Side-chain requirements of a minibinder against an ABM domain-containing protein

A protein surface that mixes charged groups with small and aromatic side chains poses two chemical problems at once. A binder must cover the nonpolar parts closely, and it must offer partners to any polar groups that it removes from water. The largely helical site examined here, on an ABM domain-containing protein, is such a surface.

The target sequence is: MYGTLARARVKPGKADELARVFEQNVELPEGSISVSVLRTDSDPDQVFITGVFASREAYQRNAASPEQDARFRRMRELLVADPEWHDGEVIFARHRAEAESRA

The starting minibinder, of 93 residues, is: NNHGKLSEEEREEAREELREAFEEFEKLASKVDDEELEEAVEVMEETVKNGGLASEEAFDELFEVFRKARRRGEDELTKYLGEFMQLAYDLNQ

Modelled complex:
Amino acid sequence: MYGTLARARVKPGKADELARVFEQNVELPEGSISVSVLRTDSDPDQVFITGVFASREAYQRNAASPEQDARFRRMRELLVADPEWHDGEVIFARHRAEAESRA
Amino acid sequence: NNHGKLSEEEREEAREELREAFEEFEKLASKVDDEELEEAVEVMEETVKNGGLASEEAFDELFEVFRKARRRGEDELTKYLGEFMQLAYDLNQ
Repeated sequence: MYGTLARARVKPGKADELARVFEQNVELPEGSISVSVLRTDSDPDQVFITGVFASREAYQRNAASPEQDARFRRMRELLVADPEWHDGEVIFARHRAEAESRA
Repeated sequence: NNHGKLSEEEREEAREELREAFEEFEKLASKVDDEELEEAVEVMEETVKNGGLASEEAFDELFEVFRKARRRGEDELTKYLGEFMQLAYDLNQ
């Protein structure tokens, strides 16, 4: 598994609008395992975006796709600067298999 | 055997589109004195010569250039490099 932990700062008060950009994808792209956007309690305009993919190739393929480029451009309009991308191999992950059926 | 991705006809069409994306990127890159863009052109050219086949290291290098071009607002470079990478990923399946 491979992915990113991206730190970004939204324009004042735009975190909810940022989340709506991600909501426009009803289904995850090919090879995506999970995506989340965390807004910090300490700073409501600071977010951390995680994306985990089955492989480095799947991550890079999606990140370079025209669809993802269009989504990134909509997201970028809500940010004060480019995200800080921290790409890497996922060396451990565990999800509760019953997430859809409630824990 | 990755039979389920592209037919042979689709592969040939993708190779032609790959070459076209490379040519457009190379034209734009030649207008800028940037060593990373020159290196990307070399990687892309080798990929075209190999029928769209590229190593993981080649994809890593191209991805770094893609992200840098996007950060700089180089929209046309980003477009053609992104198209190139999509076609190359399909051909490497």

All structures and binding outcomes described here come from calculation, and none has been measured. Each step mutates the best design so far, called the parent, and is judged against it.

The starting binder meets the target mainly through its third and fourth helices. Helix 3 presents E56, D60, F63, F66, R67 and R70, while helix 4 presents M85, Q86, Y89 and D90.

The first step, Q86I in helix 4, leaves predicted affinity essentially unchanged. Glutamine hydrogen-bonds to the backbone of target R61 and rests against target S65, whereas isoleucine makes nonpolar contact with both. That contact may offset the lost bond and another, from binder Q93 to target E57. The starting design remains the parent.

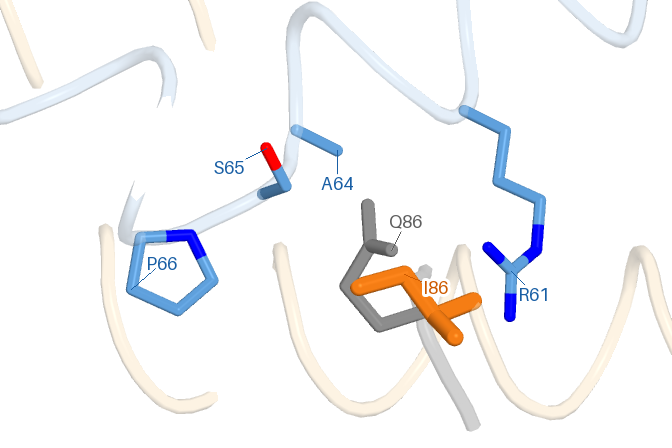
Q86I beside target R61, A64 and S65, with the old side chain gray, the new one orange and target residues blue. These views use one predicted model apiece and draw its polar contacts as dashes; the text follows the consensus of the predictions, so the two can differ.

R67K with R71H, both in helix 3, is expected to reduce affinity. Binder R67 hydrogen-bonds to target Y59, lies against target W85 and forms a salt bridge with target D87, while binder R71 only grazes target D82. Lysine keeps the charge but lacks the flat guanidinium group that may serve all three partners. The variant cannot be placed reliably, however, and neither mutation is isolated.

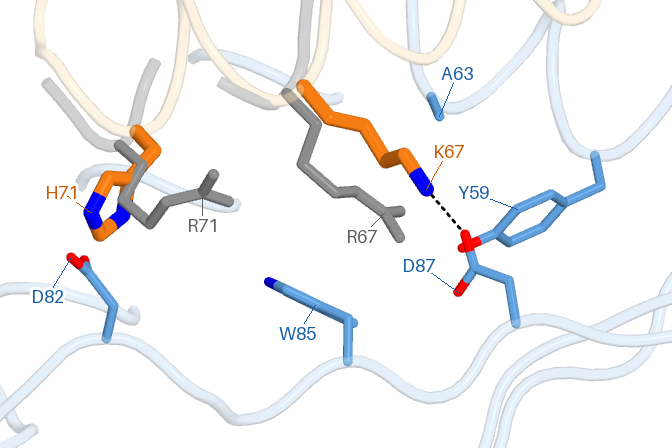
R67K and R71H with target Y59, D82, W85 and D87.

G82D, in helix 4, is strongly disfavored by the calculation. The glycine lies just within reach of target A64, and no dependable complex emerges with aspartate. There is probably too little room here for a charged side chain.

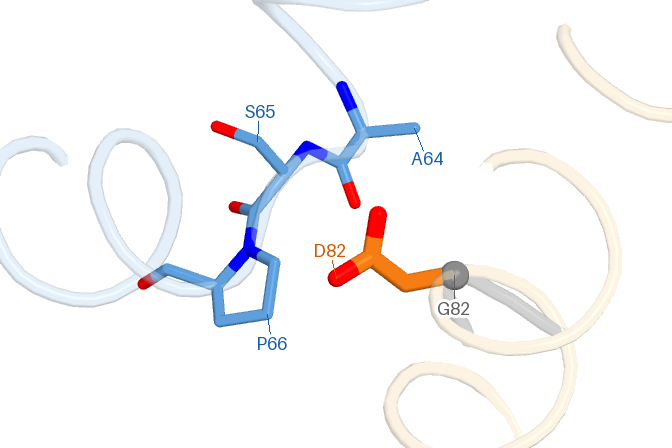
G82D, laid onto the parent's pose, near target A64, S65 and P66.

With D60E and F66A in helix 3, predicted affinity decreases sharply. In the parent, D60 forms a salt bridge with target R56 and a hydrogen bond with target Q60, and F66 covers target A64. The variant's binding mode is uncertain, and the longer acid, the missing ring or both could be responsible.

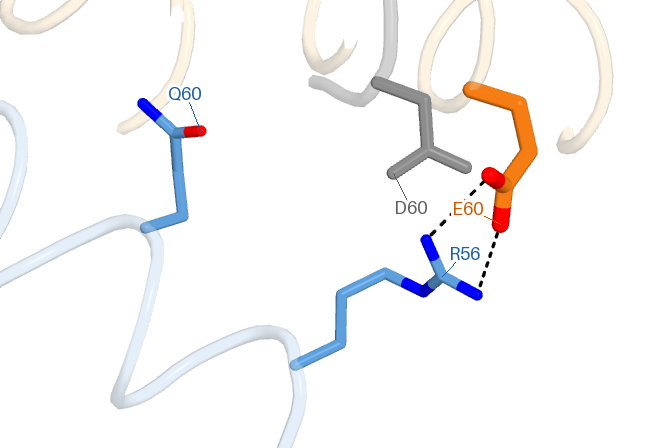
D60E beside target R56 and Q60.

The helix 3 mutation F59Q is neutral by the score and is not retained. Both side chains merely brush target Q60, which suggests that this ring contributes little to the interface.

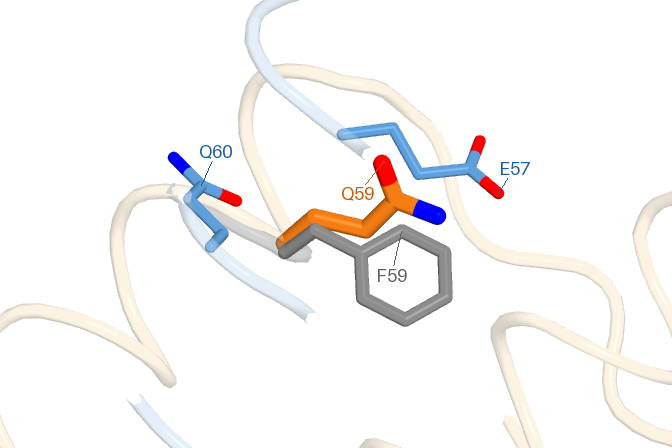
F59Q near target E57 and Q60.

E56V with R70G, also in helix 3, gives a much poorer predicted binder. The pair removes the acid that pairs with target R56 and the long side chain that lies on target F72, and no reliable pose is found. Glycine may also weaken the helix, but these effects cannot be separated.

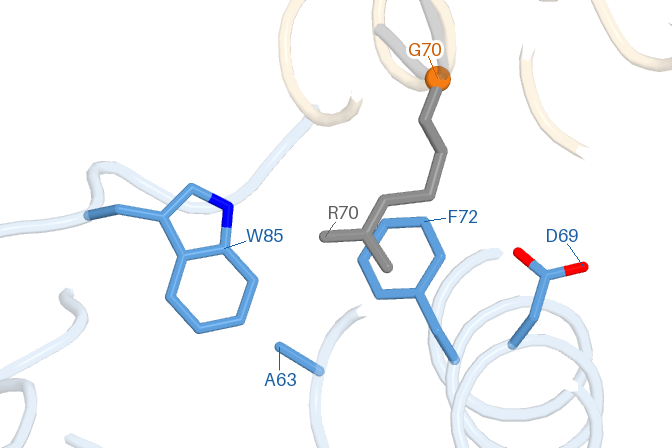
R70G, laid onto the parent's pose, with target D69, F72 and W85.

F63Y is expected to reduce affinity greatly. This helix 3 phenylalanine nestles against target Y59, Q60 and A63, and with one added hydroxyl the binder no longer docks convincingly. The likely reason is a close fit that offers the hydroxyl neither space nor a partner.

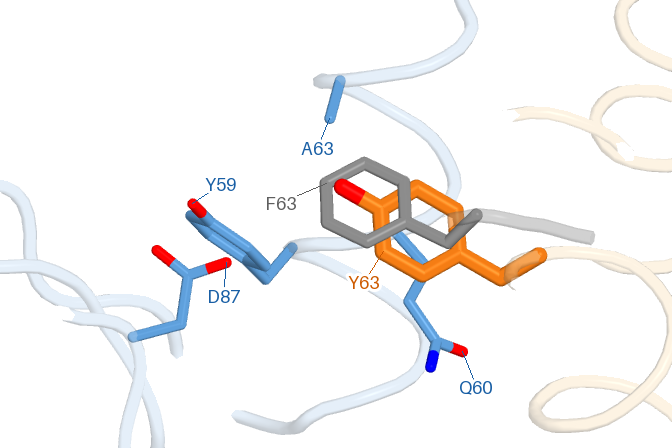
F63Y among target Y59, Q60, A63 and D87.

In helix 4, Y89E is far inferior by the score. The tyrosine lies across target E57, Q60 and R61 and hydrogen-bonds to that glutamine, whereas the variant has no well-defined pose. Glutamate presumably gives up the broad ring contact while bringing a like charge near target E57.

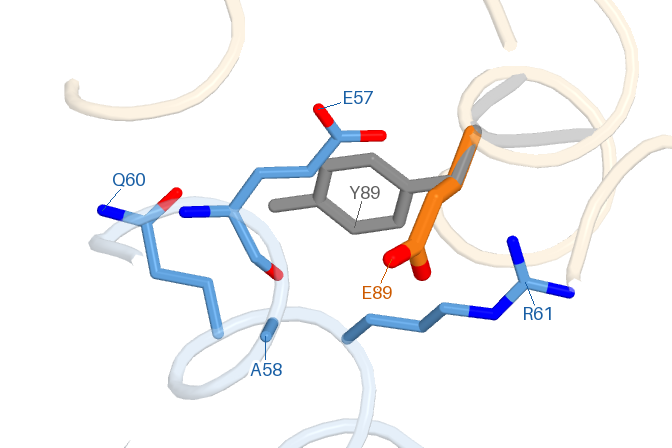
Y89E, laid onto the parent's pose, with target E57, Q60 and R61.

The calculation strongly disfavors F59K combined with G82Y. The original residues make only marginal contact, with target Q60 and A64 respectively, yet the variant's placement is unresolved. Crowding at binder position 82 would agree with the G82D result, although the lysine may contribute.

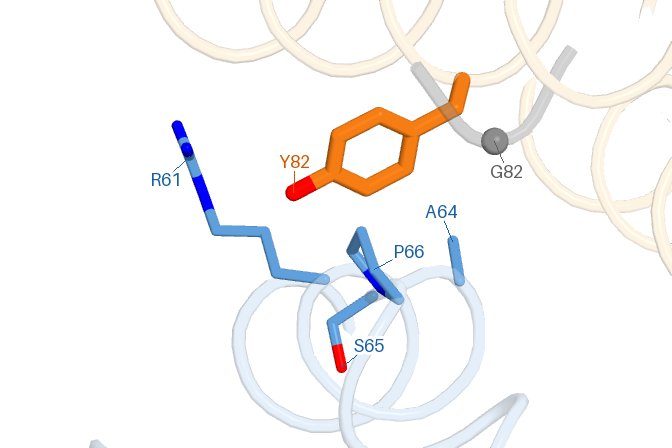
G82Y near target R61, A64, S65 and P66.

With Y89F, predicted affinity increases greatly, and the variant becomes the parent. Phenylalanine keeps the contacts with target E57, Q60 and R61 but gives up the hydroxyl's hydrogen bond. Its backbone now bonds to target R61, and binder Q86 gains a bond to the backbone of target A64. Taken with Y89E, this suggests that the ring is what matters, and that helix 4 settles better without the hydroxyl.

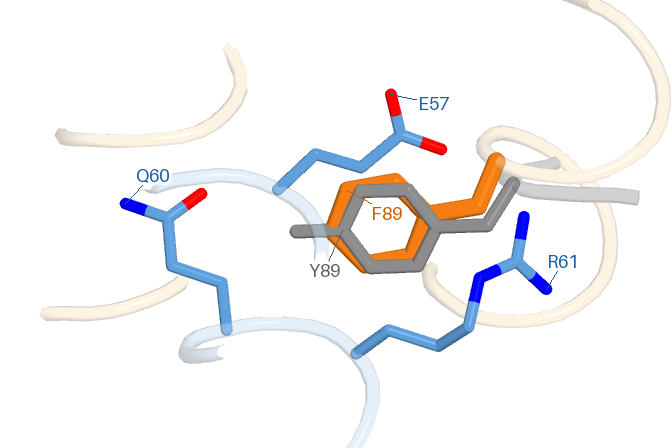
Y89F against target E57, Q60 and R61.

D75Y, in helix 4, yields a much poorer predicted binder than this new parent. Aspartate forms a salt bridge with target R73, which tyrosine exchanges for packing against target F72 and R73. Binder E56 and D60 also lose their packing against target R56. The added nonpolar contact apparently does not repay these losses.

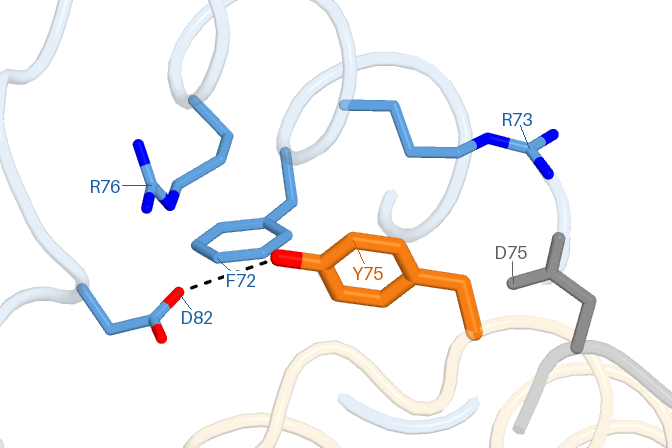
D75Y with target F72, R73, R76 and D82.

F59I together with Q86S is expected to reduce affinity substantially. Binder position 59 still only skims target Q60. Serine, however, scarcely reaches target R61, whereas glutamine bonds to the backbone of target R61 and A64 and contacts target S65. The shorter side chain is the more plausible cause, though it is not tested alone.

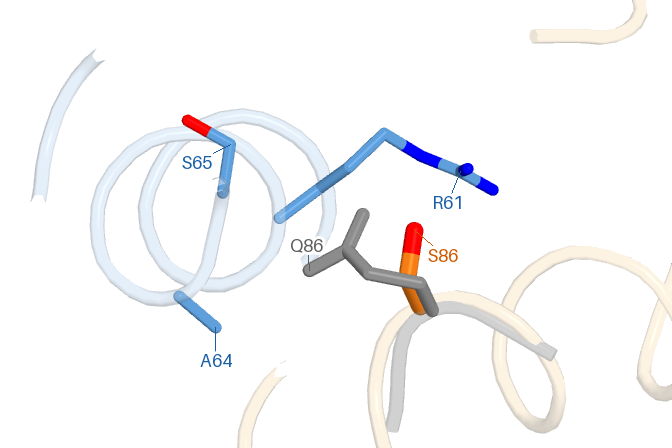
Q86S beside target R61, A64 and S65.

K68M with R71S, in helix 3, is favored by the calculation, and both mutations pass into the parent. Binder position 68 has no persistent target contact before or after, and serine barely reaches target D82, against which the arginine rests. The contacts do not explain the gain, and neither mutation can be credited alone.

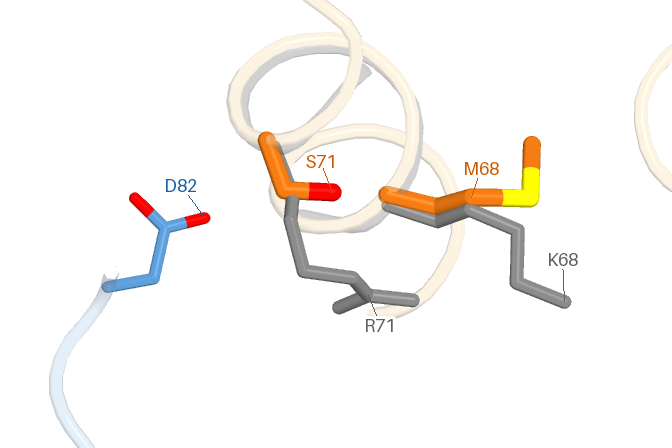
R71S and K68M with target D82.

H3R, in the binder's N-terminal loop, makes no appreciable difference to predicted affinity. Neither residue engages the target steadily, and the parent is kept.

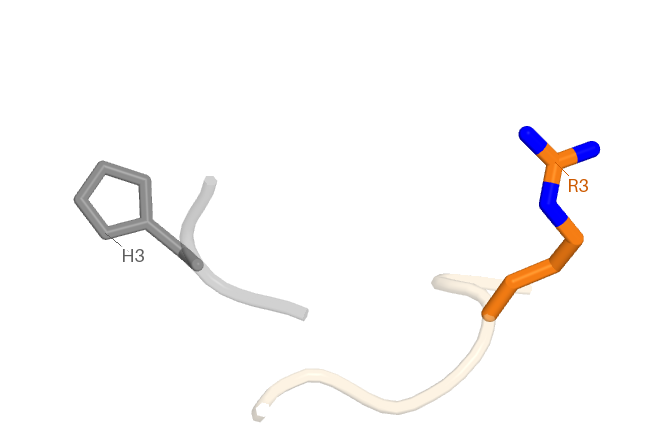
H3R, with the old binder laid onto the new pose and no target residue close enough to draw.

Predicted affinity decreases steeply with F66S in helix 3 and T78N in helix 4. Serine abandons the ring's contact with target A64, and binder Q86 loses its bond to that residue's backbone. Asparagine hydrogen-bonds to target D69, which threonine hardly touches, and binder R70 and S71 gain polar contacts too. These additions seem unable to replace the cover over target A64, a reading consistent with the earlier pair containing F66A.

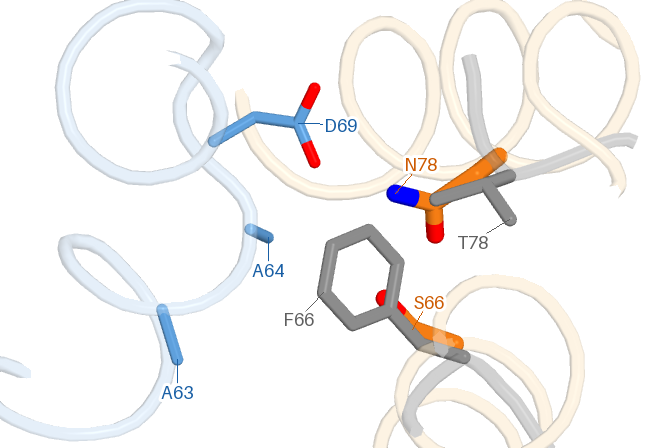
F66S and T78N with target A63, A64 and D69.

F63A with D75Y is far inferior to the parent by the score. Alanine retains contact with target Q60 but loses target Y59 and A63, while tyrosine trades the salt bridge to target R73 for contacts with target F72 and D82. The binder shifts, and both salt bridges to target R56 break, suggesting that the disturbance extends along the interface.

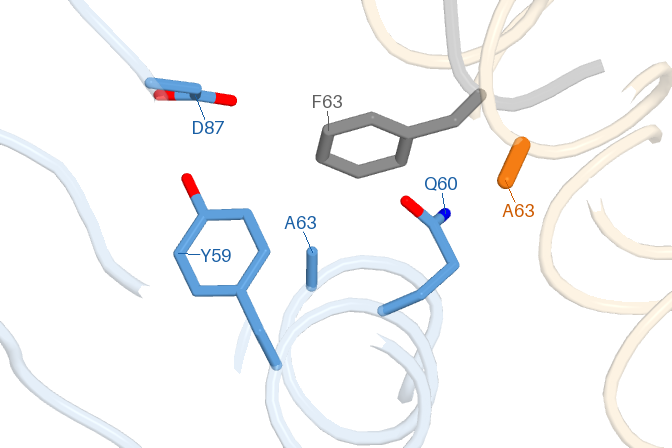
F63A, from the double mutant, with target Y59, Q60 and A63.

F63A alone is strongly disfavored by the calculation. Without the ring that spans target Y59, Q60 and A63, no trustworthy pose is obtained. Since tyrosine also fares badly, this position appears to need both the bulk and the nonpolar edge of phenylalanine.

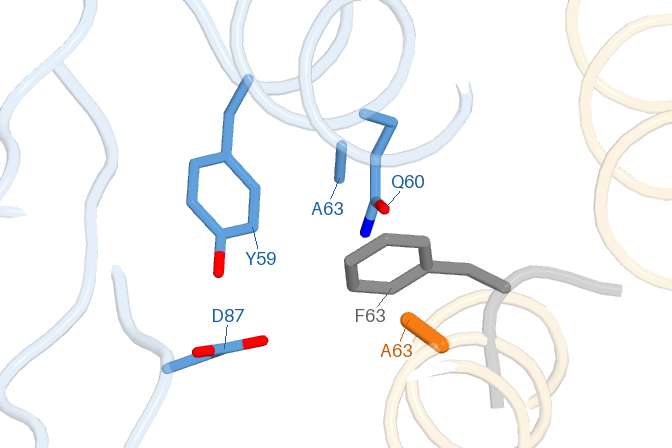
F63A alone, with target Y59, Q60, A63 and D87.

Combining H3R with D75Y is expected to reduce affinity. Binder residue 3 again makes no lasting contact. The tyrosine touches target F72 and forms hydrogen bonds to target D82 and, through the backbone, target R73, but the salt bridge is gone. Binder R67 also loses its contacts with target Y59 and W85. The earlier single mutations point to D75Y as the probable cause.

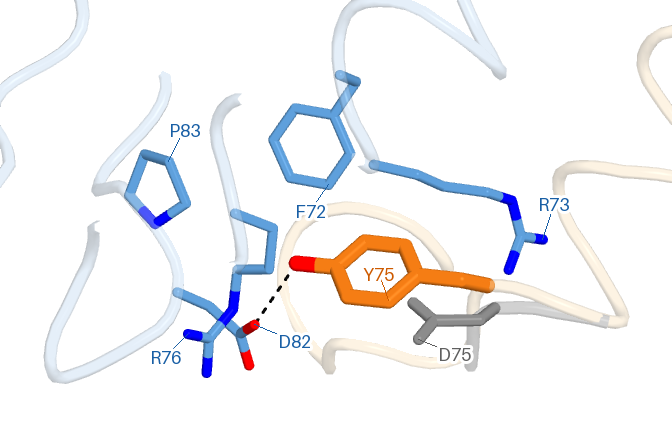
D75Y, with the old binder laid onto the new pose, near target F72, R73 and D82.

The best design overall carries K68M, R71S and Y89F. It is a far better predicted binder than the starting design, and its interface is modelled with confidence.

Its sequence is: NNHGKLSEEEREEAREELREAFEEFEKLASKVDDEELEEAVEVMEETVKNGGLASEEAFDELFEVFRMARSRGEDELTKYLGEFMQLAFDLNQ

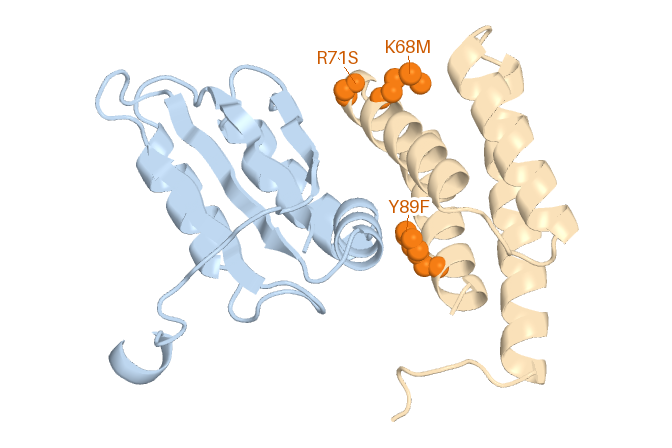
The whole final complex, with the target pale blue, the binder pale orange and side chains that differ from the start as orange spheres.

The predictions favor a binder that lays nonpolar rings along the target helix running from R56 to A64. Binder positions 63 and 89 are best served by phenylalanine, and even tyrosine is much inferior at both. Binder F66 and M85 cover target A64, although F66 is changed only in paired mutations and M85 is untested. Nearby, binder position 82 is best left as glycine, and position 86 appears to need the reach of glutamine or, in the starting design, the packing of isoleucine.

Around this center the calculation favors complementary charges: binder E56 and D60 opposite target R56, D75 opposite target R73, D90 opposite target R61, and R67 opposite target D87, with binder R70 lying on target F72. Of these, only D75 is tested by a single mutation. Binder positions 3 and 59 tolerate the single changes tried, and methionine at 68 with serine at 71 is favored as a pair. The changes to avoid, by these predictions, are shrinking the central rings or making them polar, filling the space at position 82, and exchanging the salt bridge at position 75 for aromatic bulk.